# Computed effects of side-chain replacements in a minibinder against lasso peptide biosynthesis B2 protein

## Target surface and starting design

The binder covers a mixed surface of helices, strands and connecting loops. Much of it is nonpolar, but arginines and hydrogen-bonding backbone groups are interspersed. The target is the lasso peptide biosynthesis B2 protein from Nitrospiraceae, and the sequence used may be a single domain of it.

Target sequence: MMQNTLHRLTELSRIDWVLLPQLALASYALRIAVRMMSLPQLTRLLVSVSASPAFSVLPFPHSRCTAPKLITLAEKVVRILHRRNCCLTRSLLIFWLLKTRRESAQLLIGVSMHAAVFESHAWIMHNGEVVADSPGLVRRFISLQSF

Starting binder sequence: DDEDEQRLALFNAIKNMPEKEQLKELLELAVKAFNKSVEVKNEKTAELTAQGIILLAKKLGDDDKEEEFKKKYEALKKARQ

Predicted complex (target, then binder):
Amino acid sequence: MMQNTLHRLTELSRIDWVLLPQLALASYALRIAVRMMSLPQLTRLLVSVSASPAFSVLPFPHSRCTAPKLITLAEKVVRILHRRNCCLTRSLLIFWLLKTRRESAQLLIGVSMHAAVFESHAWIMHNGEVVADSPGLVRRFISLQSF
Amino acid sequence: DDEDEQRLALFNAIKNMPEKEQLKELLELAVKAFNKSVEVKNEKTAELTAQGIILLAKKLGDDDKEEEFKKKYEALKKARQ
């Protein structure tokens, strides 16, 4: 386990190392923002930021890697840095990245009644597929809202 | 999932859900989940679910259910301390 993680870290490109601190900062900013504003306000803000000529270059230089690579880096940043399954933060980060790349992104929030336990979850659909999350887990949730 | 993120996701979904029929269906589901969580003594789930029921009842204009679950929520918080 640790040896595989270290091996993967040594395979990161120079561009990955430039992107990672920006993704980390963005993840913390999103955790704060979701506590300060409603989710529709935040998703509209992220769309606006992603469309702005001044801000659409962030995270710099995202244009030099593929969208799947950005999603992978974002998932890793959230998993490592927050040390928990932070589904809403992860979904918001990926939502912003995909919108910045002019790609489809639908953020979903759902609930589960499995074993009479009421749980909620957030995830991203991209081109009809769940990204950076388990499709099997997501299928157990009833979608309540999308953005 | 982080309990705090689950709560934020749920509250944001409920606050911004426009259709009363979906809210009514979710309220019925949430009450069933609350009763089961109390039965199995899952205090954390019971607290989260009660908070959701309060918000749902408020949005639906069900003052009786809102007040009922405010009392239940406060009782659960006291018991946890």

On the target, the helical part of the site includes Arg31, Val34, Arg35, Leu39, Pro40 and Cys87 to Thr89. The strands contribute Ile109, Val111 to Met113, Val117 to His121, Ile142, Leu144, Gln145 and Phe147. Loop residues Met37, Ser38, Arg84 to Cys86 and Ala116 complete it.

The binder has 81 residues and three helices. In the starting model, helix 1 spanned both the helical and strand regions, while helices 2 and 3 lay mainly against the strands.

All structures and binding outcomes here are computer predictions of interface quality; no experiment supports them. Each step was compared with the current lead, which at first was the starting design.

## D2I

Binding was evaluated for D2I, which was predicted to hurt it, so the starting design remained the current lead. Asp2, in the binder's N-terminal loop, had packed against target Arg84. The isoleucine variant gave no reliable model, so its contacts are unknown. Losing a negative charge beside an arginine probably contributed.

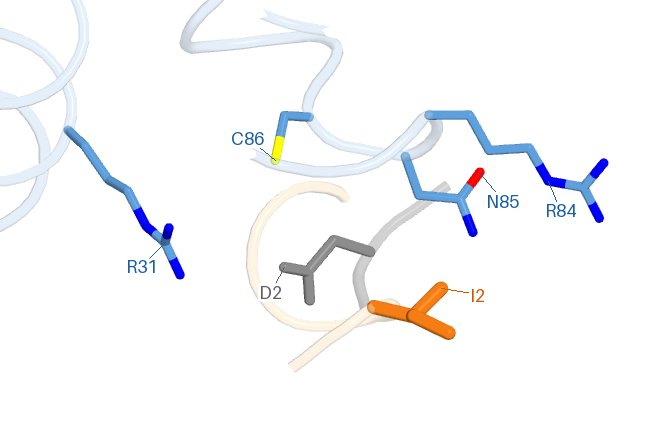
Close-up of D2I with target residues Arg31, Arg84, Asn85 and Cys86; the old side chain is gray, the new one orange and the target's residues blue. Throughout, dashed lines are the polar contacts of just the one model drawn; the text goes by what most predictions agree on, which may be fewer bonds.

## E5S

As far as predicted binding to the target went, E5S was detrimental, and the lead did not change. Glu5, on helix 1, had packed on target Cys86 and Leu88. Its side chain also hydrogen-bonded to the backbone of Cys87, Leu88 and Thr89, and to the Thr89 side chain. Ser5 could not be placed with confidence; it is probably too short to replace this network.

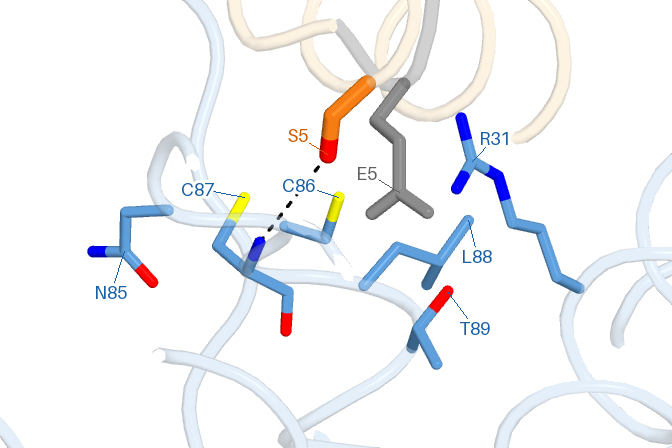
Close-up of E5S with target residues Arg31, Asn85, Cys86, Cys87, Leu88 and Thr89.

## D1S

Introduced into this binder, D1S was a predicted setback for binding, and the starting design was retained. Asp1, at the start of the N-terminal loop, had only a marginal contact with target Asn85. No dependable placement was available for Ser1. So slight a contact does not explain the result.

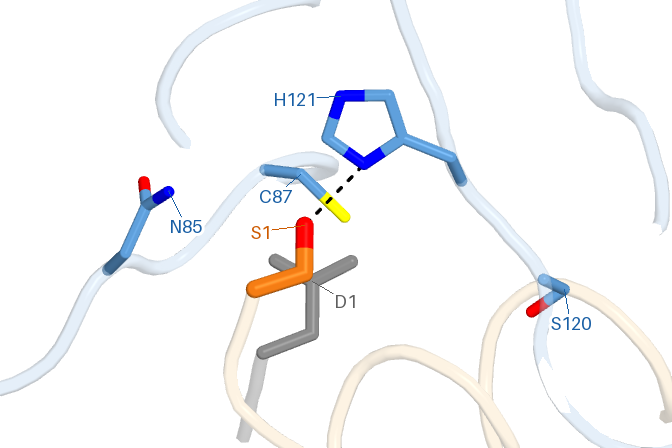
Close-up of D1S with target residues Asn85, Cys87, Ser120 and His121.

## E5A

With E5A adopted, the target was expected to be held more weakly, so Glu5 stayed in the lead. This replacement put the same helix 1 position to a different test, removing the polar group altogether. Alanine cannot make the side-chain hydrogen bonds that Glu5 made to Cys87, Leu88 and Thr89, which probably accounts for at least part of the loss. The variant's own interface was not modelled reliably.

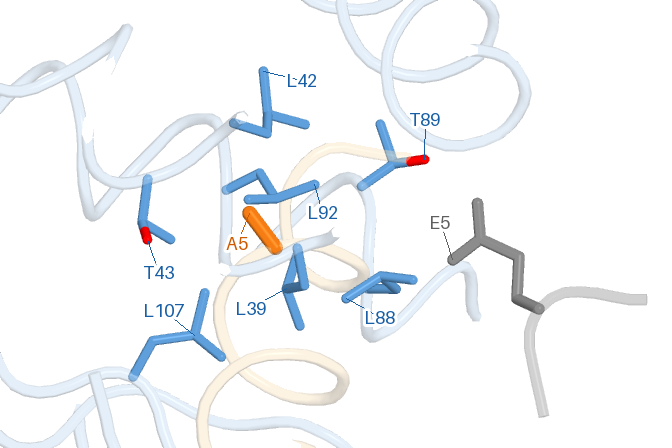
Close-up of E5A, with the variant laid onto the earlier design's pose and target residues Leu39, Leu42, Thr43, Leu88, Thr89, Leu92 and Leu107 drawn.

## L29T

L29T was flagged as probably looser than the current lead, which was kept. Leu29, on helix 2, had packed on target Met113. Threonine is smaller and more polar, so it probably offered this nonpolar neighbor less. The model did not settle on a trustworthy position for Thr29.

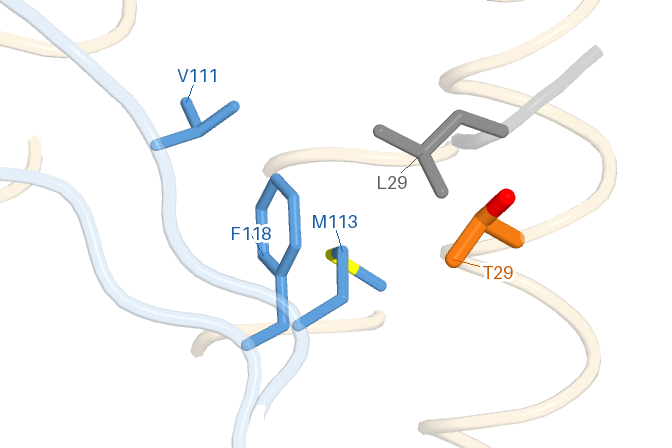
Close-up of L29T with target residues Val111, Met113 and Phe118.

## E5D

Basically, E5D pushed predicted binding downward, and the lead again kept Glu5. Aspartate preserves the negative charge but has a shorter side chain. Glu5 had reached the backbone of Cys87, Leu88 and Thr89 while packing on Cys86 and Leu88. Although no confident contacts were available for Asp5, the result suggests that charge alone was not enough and that length mattered too.

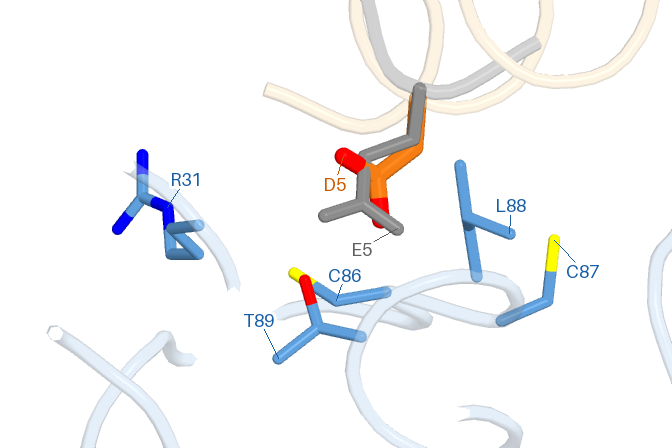
Close-up of E5D with target residues Arg31, Cys86, Cys87, Leu88 and Thr89.

## D1T, A33E, K36D and L48G

Binding was evaluated for D1T, A33E, K36D and L48G together, and the set was predicted to hurt it. None was carried forward. On helix 2, Ala33 had packed on target Phe118 and Lys36 on Ala116. Asp1 in the loop and Leu48 on helix 3 had made only slight contacts, with Asn85 and Phe118 respectively. A charged Glu33 beside Phe118 is a plausible liability, but the combined step cannot assign blame, and the new interface was not resolved.

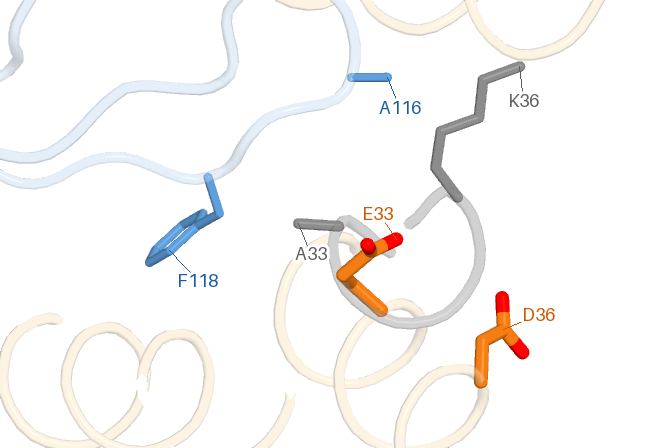
Close-up of A33E and K36D with target residues Ala116 and Phe118.

## L26M

As far as predicted binding went, L26M was detrimental, and Leu26 was kept. This helix 2 residue had packed on target Leu144. Methionine is also nonpolar, so loss of hydrophobic character is not an obvious explanation. Its different shape may have suited the site less well, but without a reliable pose the cause remains open.

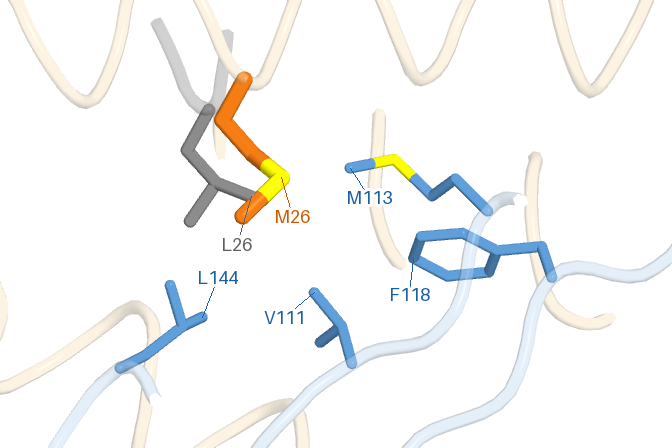
Close-up of L26M with target residues Val111, Met113, Phe118 and Leu144.

## L48I

Introduced into this binder, L48I was a neutral change for predicted binding, and the lead was left as it was. Leu48, on helix 3, had only grazed target Phe118. Isoleucine is similar in size and equally nonpolar, which fits the small effect. The position of Ile48 itself was uncertain.

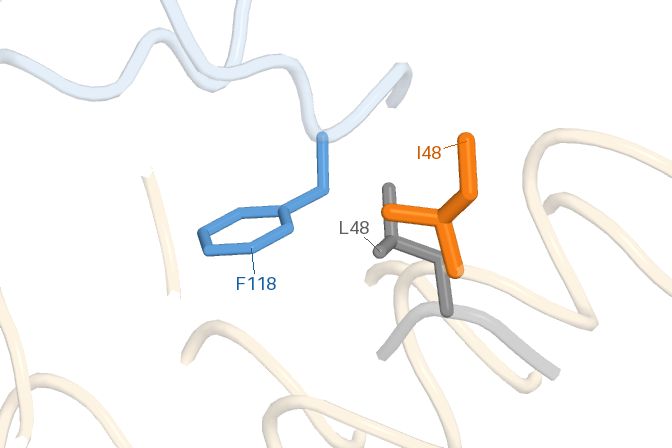
Close-up of L48I with target residue Phe118.

## E5Y, N16D, M17L and K36R

With E5Y, N16D, M17L and K36R adopted together, the target was expected to be held more weakly, so all four were set aside. Glu5 had made its hydrogen bonds around Cys87 to Thr89. Asn16, also on helix 1, had packed on target Pro40, and its backbone had hydrogen-bonded to Gln145. Met17, in the following loop, had packed on Leu144, and Lys36 on Ala116. Tyrosine lacks glutamate's carboxylate, a likely disadvantage at position 5, but the four effects cannot be separated and no confident new contacts were available.

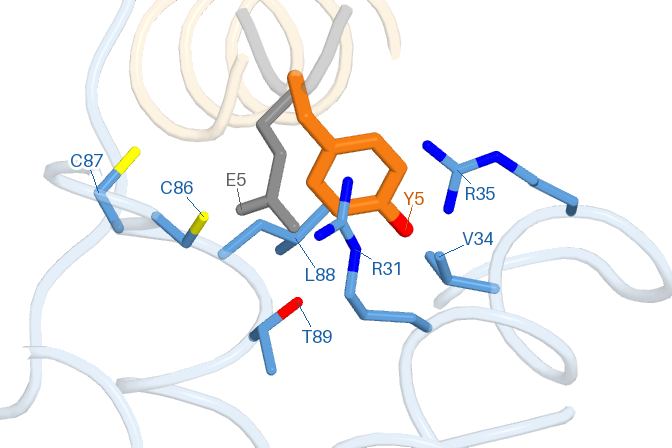
Close-up of E5Y, with the variant laid onto the earlier design's pose and target residues Arg31, Val34, Arg35, Cys86, Cys87, Leu88 and Thr89 drawn.

## A13V, N16L, L26Q and A33R

The set A13V, N16L, L26Q and A33R was flagged as probably looser than the current lead, and none of it was adopted. Ala13, on helix 1, had packed on target Ile109 and Leu144, and Leu26 had also packed on Leu144. Asn16 had met Pro40 and Gln145, while Ala33 had faced Phe118. Placing polar Gln26 and charged Arg33 near nonpolar residues may have been unfavorable. The individual contributions are unknown, as are the variant's contacts.

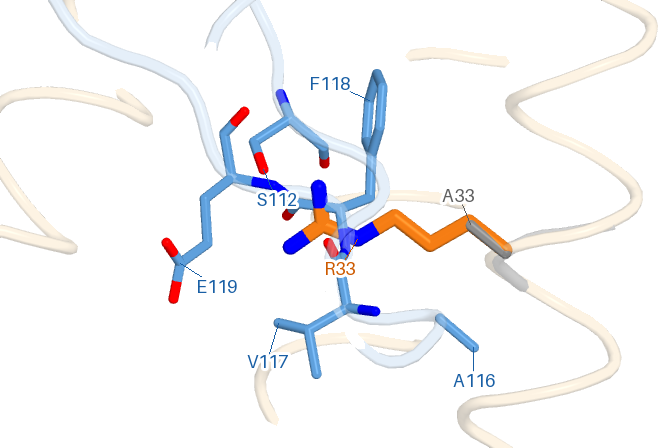
Close-up of A33R, with the variant laid onto the earlier design's pose and target residues Ser112, Ala116, Val117, Phe118 and Glu119 drawn.

## Q6N

Basically, Q6N pushed predicted binding downward, and Gln6 remained. The recorded contact of this helix 1 residue was a hydrogen bond from its backbone to target Ser120. Because the replacement altered only the side chain, that contact does not directly explain the loss. Asparagine is shorter, which may have mattered, but its placement was not reliable.

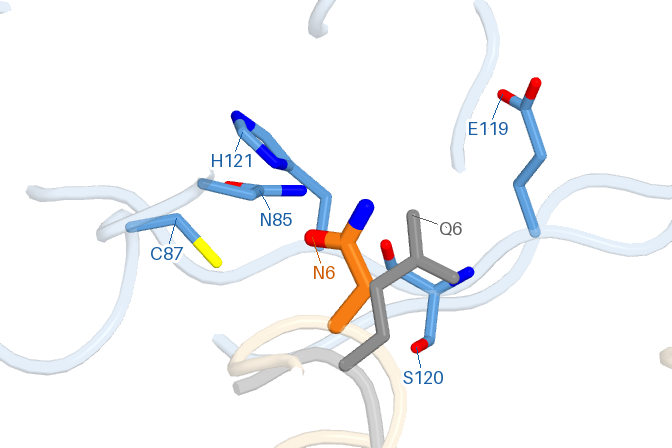
Close-up of Q6N with target residues Asn85, Cys87, Glu119, Ser120 and His121.

## D4V

Binding was evaluated for D4V, which was predicted to hurt it, leaving the lead unchanged. Asp4, at the start of helix 1, had formed a salt bridge with target Arg35. Valine carries no charge and cannot form one, the likeliest reason for the decline. No confident alternative contact was found for Val4.

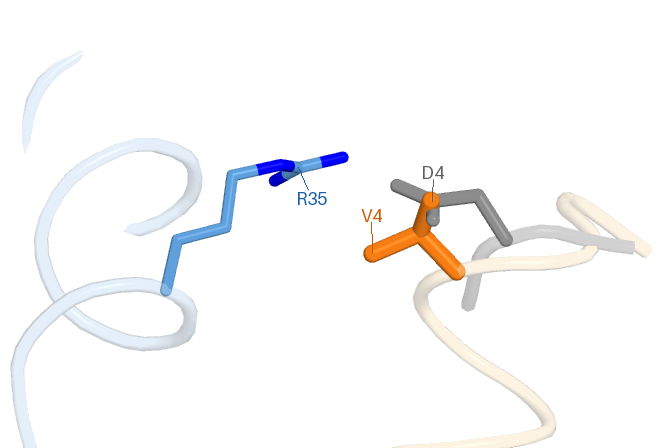
Close-up of D4V with target residue Arg35.

## A33K

As far as predicted binding went, A33K was detrimental, and Ala33 was retained. This step tested a charged residue at position 33 on its own. The small alanine on helix 2 had packed on target Phe118; a long, positively charged lysine was probably a poorer match for that nonpolar surface. The variant's actual arrangement was unresolved.

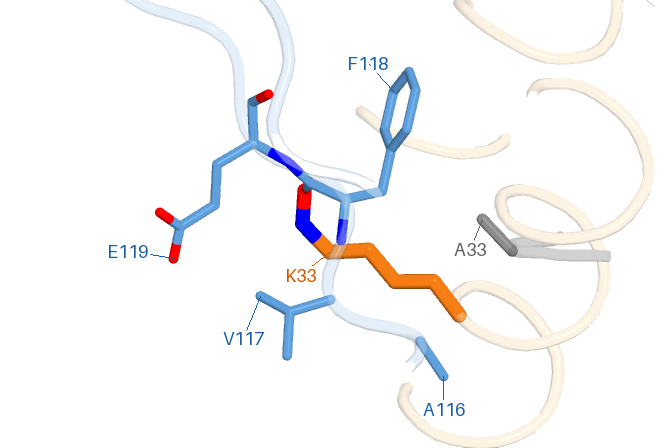
Close-up of A33K with target residues Ala116, Val117, Phe118 and Glu119.

## T45S

Introduced into this binder, T45S was a large predicted improvement for binding, and it became the current lead. Thr45, on helix 3, had packed on target Val117. In the new model, Ser45 packed on Phe118 and its side chain hydrogen-bonded to that residue's backbone. Serine keeps the hydroxyl but is smaller, which may have allowed this closer engagement.

Other contacts shifted as well. The Gln6 side chain gained a hydrogen bond to the backbone of Ser120, Ala9 packed on Ile109, and Asn16 packed on Phe147. Leu10 lost its packing on Phe118, and Leu29 its packing on Met113.

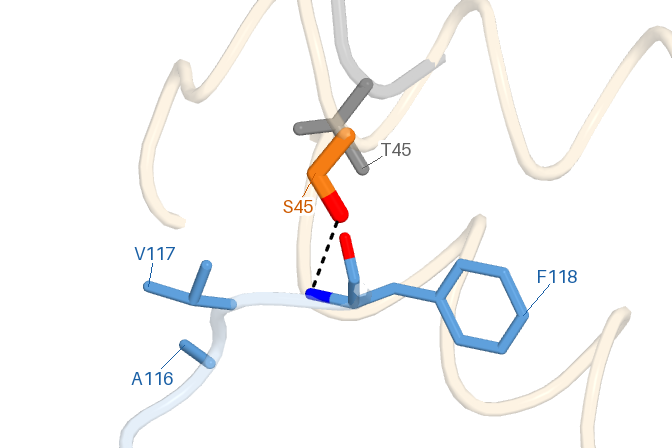
Close-up of T45S with target residues Ala116, Val117 and Phe118.

## T49A

With T49A adopted on the T45S lead, the target was expected to be held more tightly, so the replacement was carried forward. Thr49 and Ala49, both on helix 3, packed on target Phe118. The listed contacts therefore do not explain the gain, although a smaller, fully nonpolar side chain is chemically compatible with this neighbor.

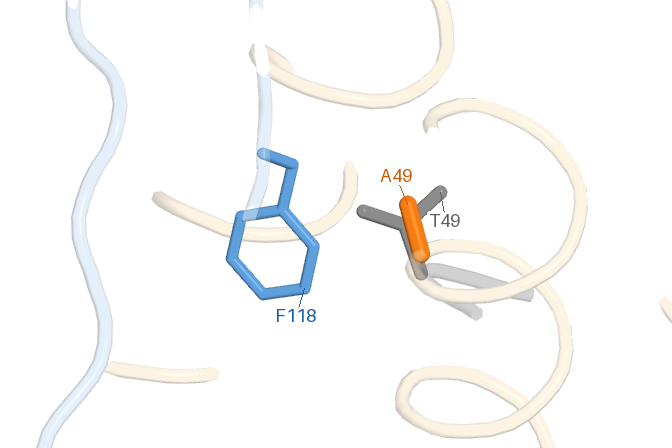
Close-up of T49A with target residue Phe118.

## N12Q, N16S, L29F and S37T

The set N12Q, N16S, L29F and S37T was flagged as probably tighter than the current lead, and all four were carried forward. On helix 1, Asn12 had contacted only target Leu39. The longer Gln12 side chain hydrogen-bonded to the backbone of Val34, Met37 and Leu39, and packed on Val34, Ser38 and Leu39. Ser16 kept the packing on Pro40 and Phe147 and the hydrogen bond from its backbone to Gln145, but lost the packing on Gln145.

On helix 2, Leu29 had made only slight contacts by this stage, whereas Phe29 packed on Val111, Met113, Phe118 and Ile142. Thr37 packed on Met113, where Ser37 had only brushed Ala116. Elsewhere, Met17 gained packing on Gln145, the Asn42 side chain hydrogen-bonded to the backbone of Ala116, and Ser45 packed on Val117. The broader contacts of Gln12 and Phe29 plausibly helped, but the step does not isolate any one replacement.

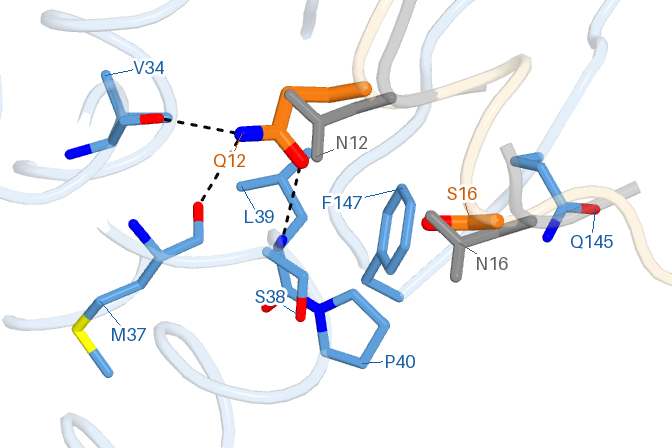
Close-up of N12Q and N16S with target residues Val34, Met37, Ser38, Leu39, Pro40, Gln145 and Phe147.

## D1S in the new context

Basically, D1S pushed predicted binding nowhere this time, and the current lead kept Asp1. In that lead, Asp1 had hydrogen-bonded to target Asn85 and His121 and packed on Cys87. Ser1 instead packed on Asn85 and hydrogen-bonded to its backbone, while neighboring Asp2 lost its packing and salt bridge with Arg84. The new contacts may have offset those losses, but the contacts alone do not settle why the result differed from the earlier D1S step.

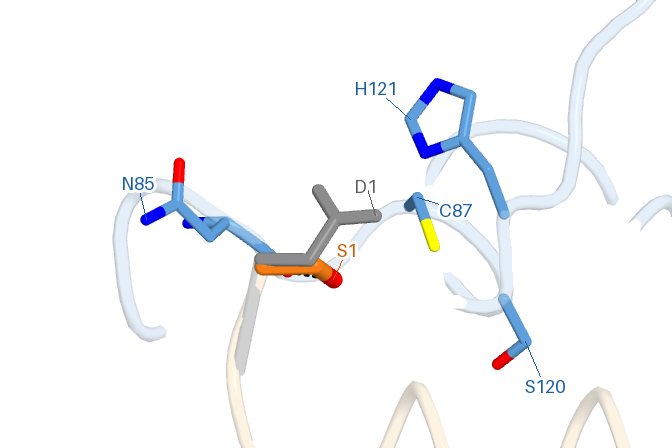
Close-up of D1S with target residues Asn85, Cys87, Ser120 and His121.

## D2W, Q12A, A13W and A33V

Binding was evaluated for D2W, Q12A, A13W and A33V together, and the set was predicted to hurt it severely. The current lead stood. Asp2 had formed a salt bridge with target Arg84, and Gln12 had hydrogen-bonded to the backbone of Val34, Met37 and Leu39. Ala13 had packed on Ile109 and Leu144, and Ala33 on Met113 and Phe118. Removing two polar side chains while adding bulk at two alanines was probably unfavorable overall. The separate effects are unknown, and no confident model showed the new arrangement.

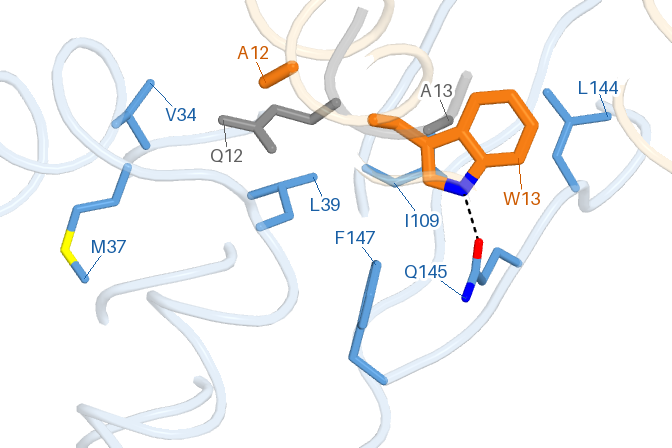
Close-up of A13W and Q12A with target residues Val34, Met37, Leu39, Ile109, Leu144, Gln145 and Phe147.

## Final design

The overall best design carried T45S, T49A, N12Q, N16S, L29F and S37T. Its predicted binding was far better than that of the starting design, and its interface was modelled with confidence.

Final binder sequence: DDEDEQRLALFQAIKSMPEKEQLKELLEFAVKAFNKTVEVKNEKSAELAAQGIILLAKKLGDDDKEEEFKKKYEALKKARQ

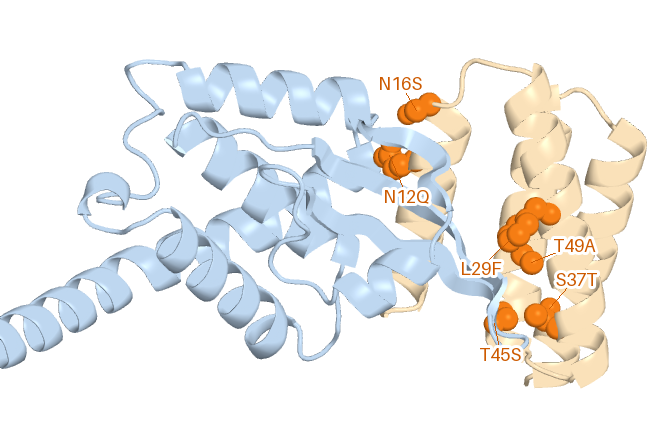
The whole final complex, with the target pale blue, the binder pale orange and the side chains that differ from the start shown as orange spheres.

## What this target wants from a binder

The predictions most clearly favor glutamate at binder position 5, opposite target Cys86 to Thr89. Serine, alanine and aspartate each lowered predicted binding when tested alone, consistent with a need for both an acidic group and sufficient length. Near the target's arginines, they also favor aspartate at positions 2 and 4, although the Asp4 salt bridge seen at the start was absent from the final model. Position 1 is less certain, since D1S was unfavorable in one context and neutral in another.

Against the strands, the predictions favor serine at position 45, where a small hydroxyl side chain can engage Phe118, and alanine at position 49. Position 33 appears to suit a small, nonpolar residue: lysine was unfavorable alone, while glutamate, arginine and valine appeared only in unfavorable combinations. Leucine is favored over methionine at position 26. At position 29, threonine was unfavorable, while phenylalanine belonged to a favorable set and made broad nonpolar contacts.

Glutamine is favored over asparagine at position 6. At position 12 it is a promising choice for reaching the backbone around Val34 to Leu39, and serine is compatible with position 16, but both rest on combined steps. The predictions therefore advise against shortening Glu5, placing charge at position 33 or losing nonpolar character at position 29. Added bulk at position 13 deserves caution rather than a firm rule, because it was never tested alone.